# Designing a minibinder against a bacterial glutaredoxin

Our target is a bacterial glutaredoxin: MSDVQQRIDQLVKSHDIVLFMKGTASFPMCGFSGRAVQILKACGVDPKSVVTVNVLDDPEIRQGIKEYSNWPTIPQLYVRGEFIGGSDIMMEMYESGELQRLLGTPTA

Our starting binder: ESERARWVRRQRREFRDSPAIQRQLDKVEAVVNQIDRAVELHGIDVDYLADSPLEVQLHRELARLLRLINRYFRRNPERRGRFGRFRFR

Every structure and binding effect here, however believable, is computed rather than measured.

## The binder's tail and third helix

We begin with Arg87Ala, in the binder's tail, where the arginine forms a salt bridge with target Glu82. Mutant against baseline, our starting design: predicted binding is about equivalent. Ala87 makes a backbone hydrogen bond with target Phe83, perhaps offsetting the lost bridge. The baseline changes only when a mutant improves on it, so it stays.

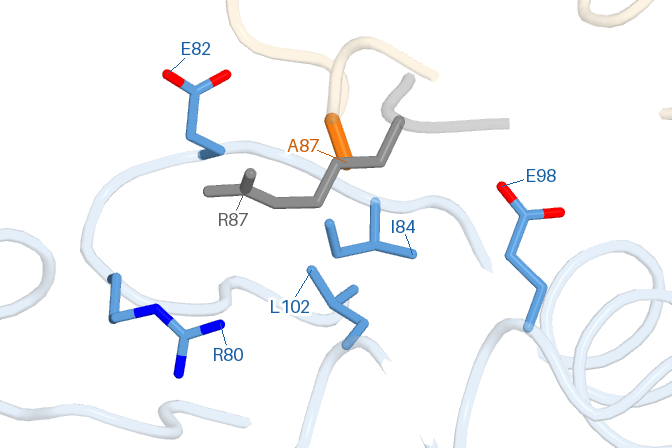
Arg87Ala, old side chain gray and new orange, with target residues including Glu82, Ile84 and Leu102 in blue. Throughout, dashed lines are the polar contacts of just the one model drawn; the description keeps to bonds found in a majority of the models.

Next is Ala63Ser, in helix 3, where alanine rests against target Ile89. The binder bearing it is predicted to engage the target about as tightly as the baseline does. Serine hydrogen-bonds to target Asp88, apparently an even trade of nonpolar contact for polar.

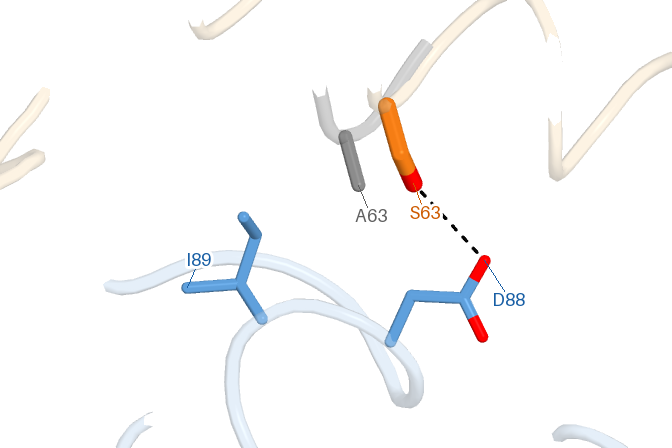
Ala63Ser with target Asp88 and Ile89.

Consider Arg82Tyr with Gly84Ile, in the tail. Arg82 grazes target Glu67 and Tyr68, while Gly84 has no lasting contact. Predicted affinity is essentially neither raised nor lowered. Tyr82 finds no steady partner and Ile84 only brushes target Tyr68 and Ser69, so the new side chains probably bury little surface.

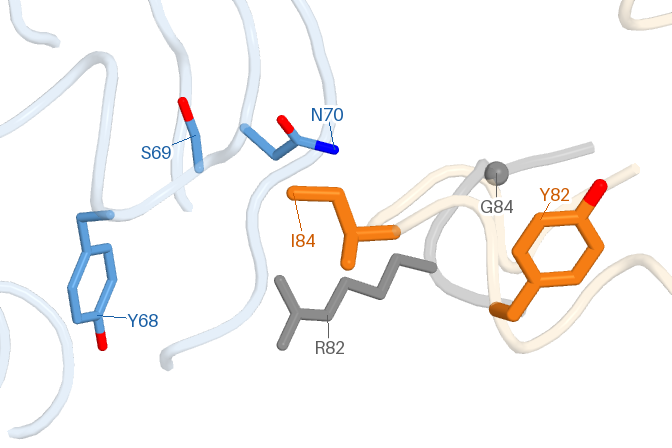
Arg82Tyr and Gly84Ile with target Tyr68, Ser69 and Asn70.

## Helix 1 and the loops

Now Trp7Phe, in helix 1. The tryptophan lies against target Trp71 and Pro72 and hydrogen-bonds to the backbone of Asn70. Against the baseline, the prediction is better. Phenylalanine gives up that bond but touches all three residues, and binder Asp45 gains a salt bridge with target Arg62. The smaller ring may let this binder settle differently. This becomes our baseline.

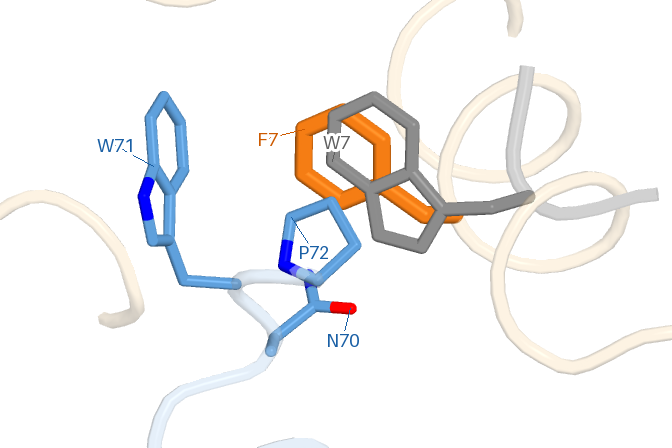
Trp7Phe with target Asn70, Trp71 and Pro72.

Arg4Ala removes a helix 1 charge near target Lys66, and Arg89Lys alters the unengaged last residue. The binder bearing both is expected to hold less tightly than the baseline. Ala4 skims target Pro72, and Lys89 skims Glu98. Relieving repulsion ought to help, but binder His59 loses a hydrogen bond to the backbone of target Ile74, which may matter more.

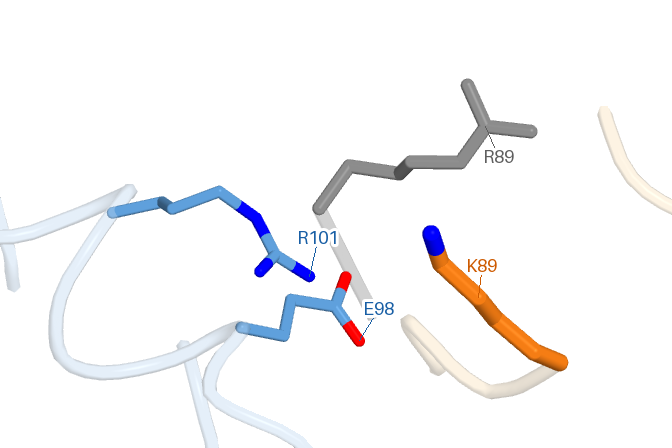
Arg89Lys with target Glu98 and Arg101.

Take Arg85Asn with Phe88Val. In the tail, Arg85 brushes target Ser69 and Asn70, and Phe88 has no steady partner. Modelled affinity falls. Asn85 grazes target Glu82 and Phe83, Val88 stays unengaged, and the binder shifts. Lost helix 3 contacts with target Thr73 and Ile74 could explain the cost.

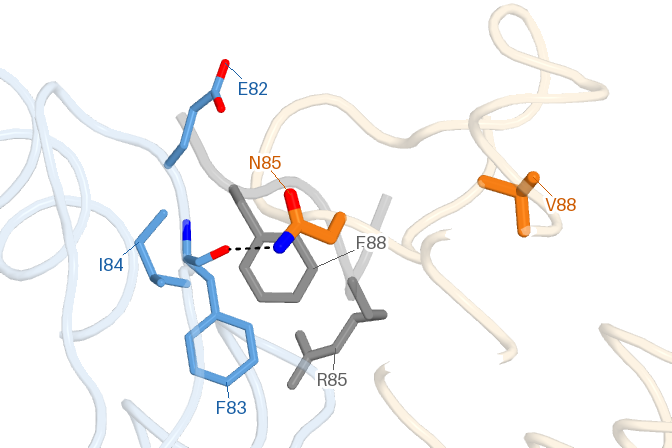
Arg85Asn and Phe88Val with target Glu82, Phe83 and Ile84.

Arg10Glu reverses a helix 1 charge that just reaches target Asn70. Mutant versus baseline: predicted binding is worse. Glutamate touches Asn70 just as lightly, but binder Asp45 and Tyr48 lose their bonds to target Arg62, suggesting an indirect effect.

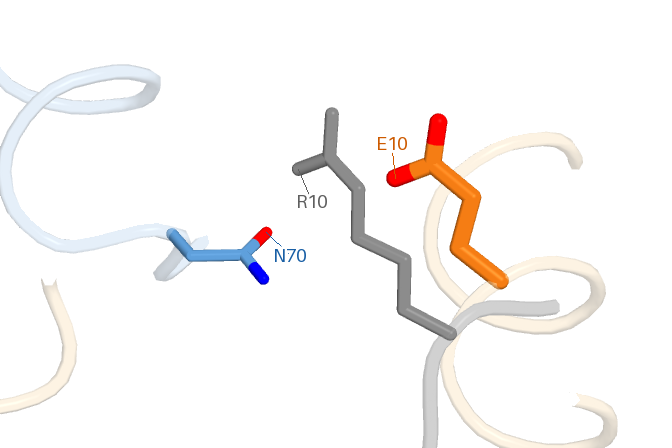
Arg10Glu with target Asn70.

## Around target Trp71 and Arg62

Now we combine Phe7Trp, Leu66Gln and Arg87Phe. Phe7 contacts target Asn70, Trp71 and Pro72; Leu66, in helix 3, meets target Trp71 and Ile89; Arg87 now only grazes target Phe83. This binder is predicted to engage less tightly than the baseline. Trp7 hydrogen-bonds to target Asn70, Gln66 keeps leucine's partners, and Phe87 scarcely reaches Asn70. Binder Asp45 and Asp47 lose contacts with target Arg62 and Lys22, a possible cause that we cannot pin on one mutation.

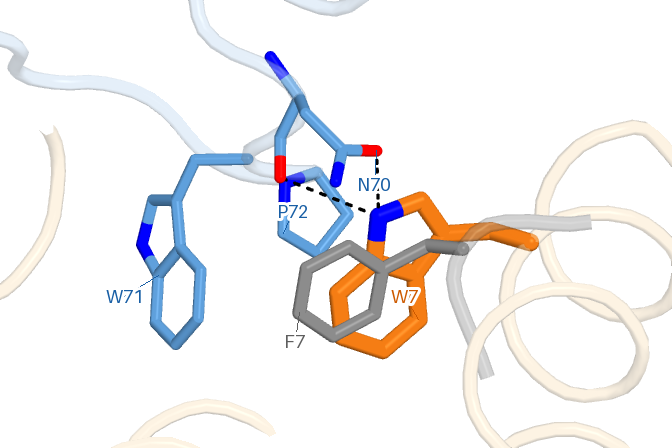
Phe7Trp with target Asn70, Trp71 and Pro72.

Consider Tyr48Phe, Glu55Tyr and Arg85Met. Loop residue Tyr48 leans on target Leu56 and hydrogen-bonds to Arg62; Glu55, in helix 3, pairs with target Lys22; Arg85 brushes target Ser69 and Asn70. Predicted affinity drops sharply. The binder cannot be placed reliably, so we have no new contacts to read. Removing both the hydroxyl and the acidic group may strip away polar anchors.

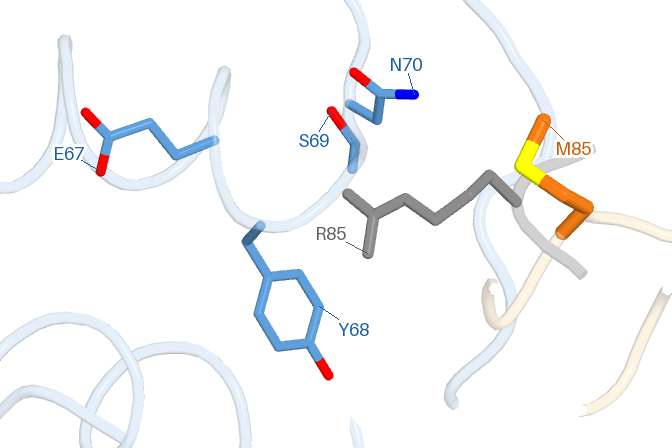
Arg85Met with target Glu67, Tyr68, Ser69 and Asn70.

Leu66Gln returns, with Phe86Trp in the tail. Both old residues press against target Trp71, and Leu66 also meets Ile89. Against the baseline, computed binding is better. The binder shifts, and both positions keep their packing while adding hydrogen bonds to the target backbone: Gln66 to Ile84, Trp86 to Ser69. Trp86 also reaches target Phe83. Side chains that both pack and donate a hydrogen bond seem to suit this patch. We carry both forward.

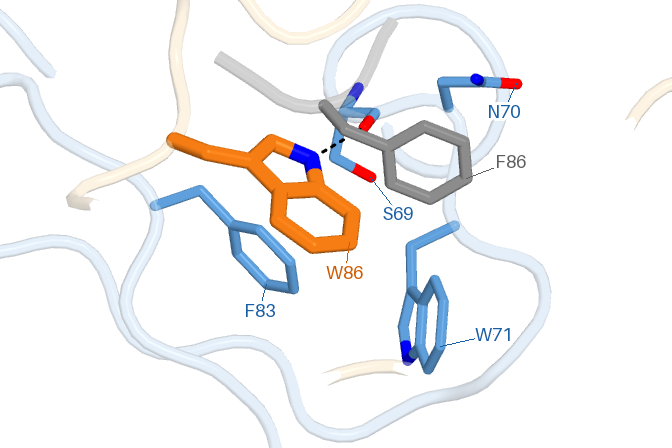
Phe86Trp with target Ser69, Asn70, Trp71 and Phe83.

## The target's strand, Glu82 to Ile84

Next come Val56Ile and Arg87Phe. Val56, in helix 3, touches target Phe32. Arg87 now lies across target Glu82, Ile84 and Leu102, with a salt bridge to Glu82 and a backbone hydrogen bond to target Phe83. The binder bearing both is predicted to engage more tightly than the baseline. Only the salt bridge disappears. Better burial of nonpolar surface, at either site, plausibly outweighs it. Both join the baseline.

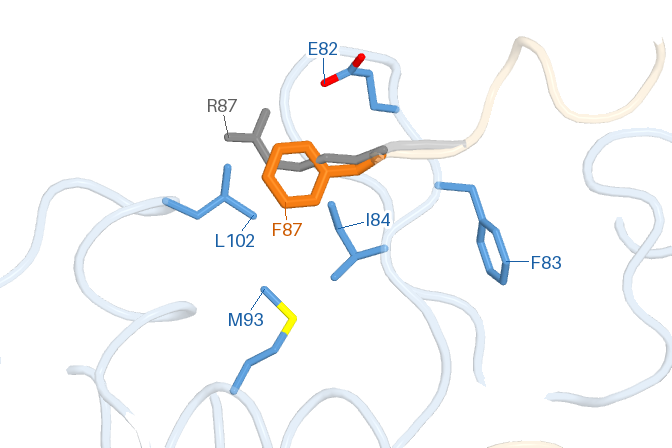
Arg87Phe with target Glu82, Phe83, Ile84, Met93 and Leu102.

Consider Phe87Leu alone, replacing the ring that covers target Glu82, Ile84 and Leu102. Relative to the baseline, predicted affinity is lowered. Leucine keeps the same partners and backbone bond, so the contacts don't explain it; perhaps a broad ring fills the site better.

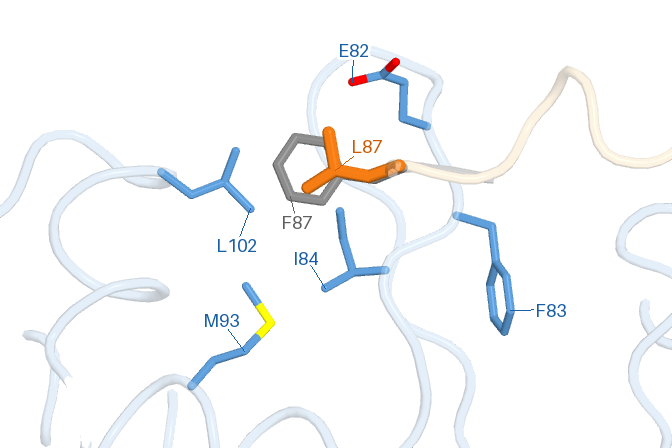
Phe87Leu with target Glu82, Phe83, Ile84, Met93 and Leu102.

## Target Asn70 and its neighbors

Now Glu14Asn in helix 1, with Phe83Leu and Phe88Ile in the tail. Of these, only binder Phe83 has a steady contact, with target Asn70. Mutant against baseline: the prediction is far worse. Asn14 and Leu83 merely graze Asn70, and Ile88 stays unengaged. Binder Arg85 loses its backbone bond to target Phe83, and Trp86 its packing there. The tail appears to loosen, and new helix 1 contacts with Asn70 do not compensate.

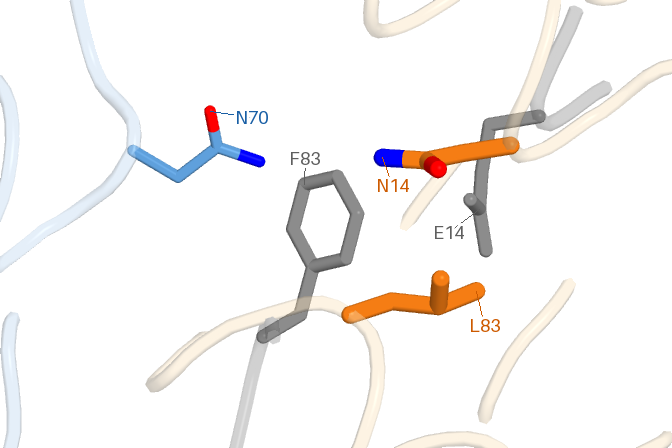
Phe83Leu and Glu14Asn with target Asn70.

We pair Glu3Tyr with Ala63Ser. Glu3, in helix 1, hydrogen-bonds to target Gln63 and forms a salt bridge with Lys66; Ala63 touches target Ile89. This binder is expected to hold less tightly than the baseline. Tyr3 rests on target Lys66 and Pro72, hydrogen-bonding to the lysine, and Ser63 again bonds to target Asp88. Since serine alone was neutral on an earlier baseline, the lost glutamate is the likelier cause.

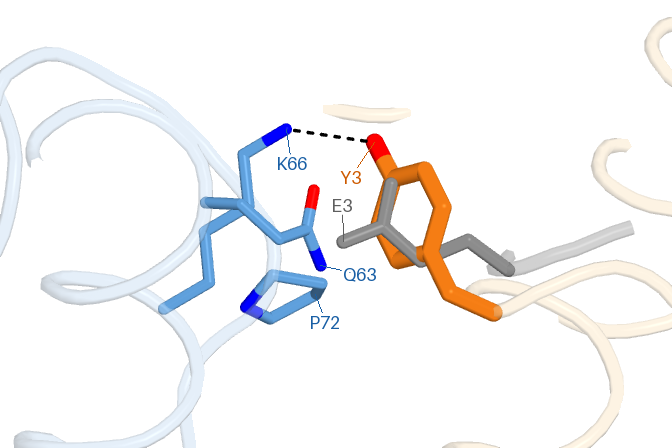
Glu3Tyr with target Gln63, Lys66 and Pro72.

Take Phe7Trp, Ile21Val and Val46Glu. Phe7 sits on target Trp71 and Pro72, while Ile21, in helix 2, and Val46, in a loop, have no lasting target contact. Predicted affinity is raised, and we keep all three. Val21 and Glu46 remain unengaged, but Trp7 hydrogen-bonds to the backbone and side chain of target Asn70, and binder Gln11 bonds to Asn70 too. Phenylalanine was preferred earlier, so either the shifted pose suits tryptophan or its companions help indirectly.

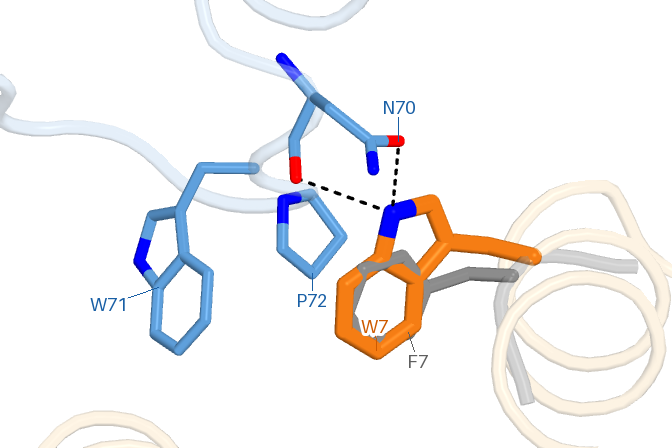
Phe7Trp with target Asn70, Trp71 and Pro72.

Ile69Leu, in helix 3, and Asn76His, in the following loop, change residues without steady target contacts. Against the baseline, predicted binding is worse. Leu69 brushes target Trp71, and His76 stays unengaged. Binder Arg82 leaves target Asn70, while Arg85 loses its hydrogen bond to target Tyr68 and approaches the like-charged Lys13, possibly an unfavorable rearrangement.

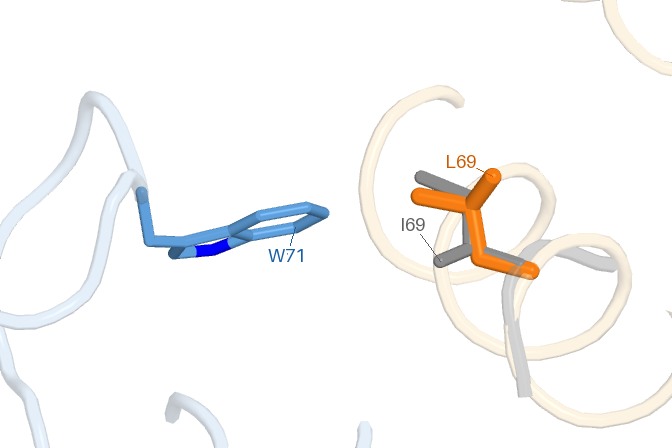
Ile69Leu with target Trp71.

## The whole interface

Our best design carries Ile21Val, Val46Glu, Val56Ile, Leu66Gln, Phe86Trp and Arg87Phe, with tryptophan restored at position 7. It is predicted to bind far better than the start.

Its sequence: ESERARWVRRQRREFRDSPAVQRQLDKVEAVVNQIDRAVELHGIDEDYLADSPLEIQLHRELARLQRLINRYFRRNPERRGRFGRWFFR

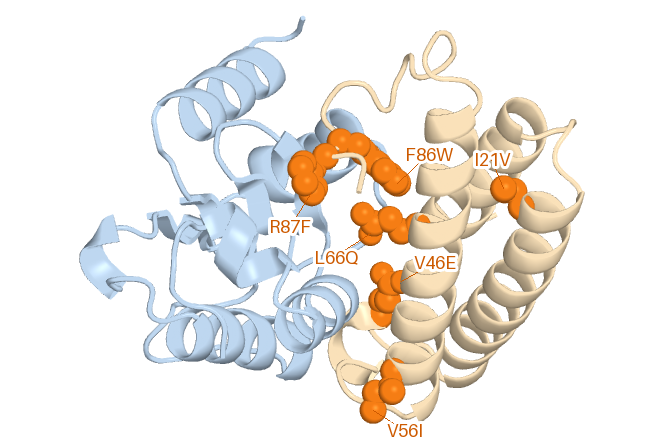
The final complex, target pale blue and binder pale orange, with side chains that differ from the start as orange spheres.

So what does this target want? The predictions favor surrounding target Trp71 with an aromatic ring at binder position 7, Leu62, and the pair Gln66 and Trp86, which also hydrogen-bond to the target backbone. They favor a tail bonded backbone to backbone with target Phe83, and phenylalanine over leucine at binder position 87. Binder Glu55, Ile56 and His59 cover target Phe32. Polar partners complete the interface: binder Glu3 for target Gln63, Asp47 for target Lys22 and Arg62, and Arg67 and Arg89 for target Glu92.

They discourage glutamate at binder position 10, and combinations that remove Glu3, replace both Tyr48 and Glu55, or loosen the tail. And context matters: Phe7Trp, Leu66Gln and Arg87Phe lower predicted binding together on one baseline, yet all three belong to the best design, alongside Trp86.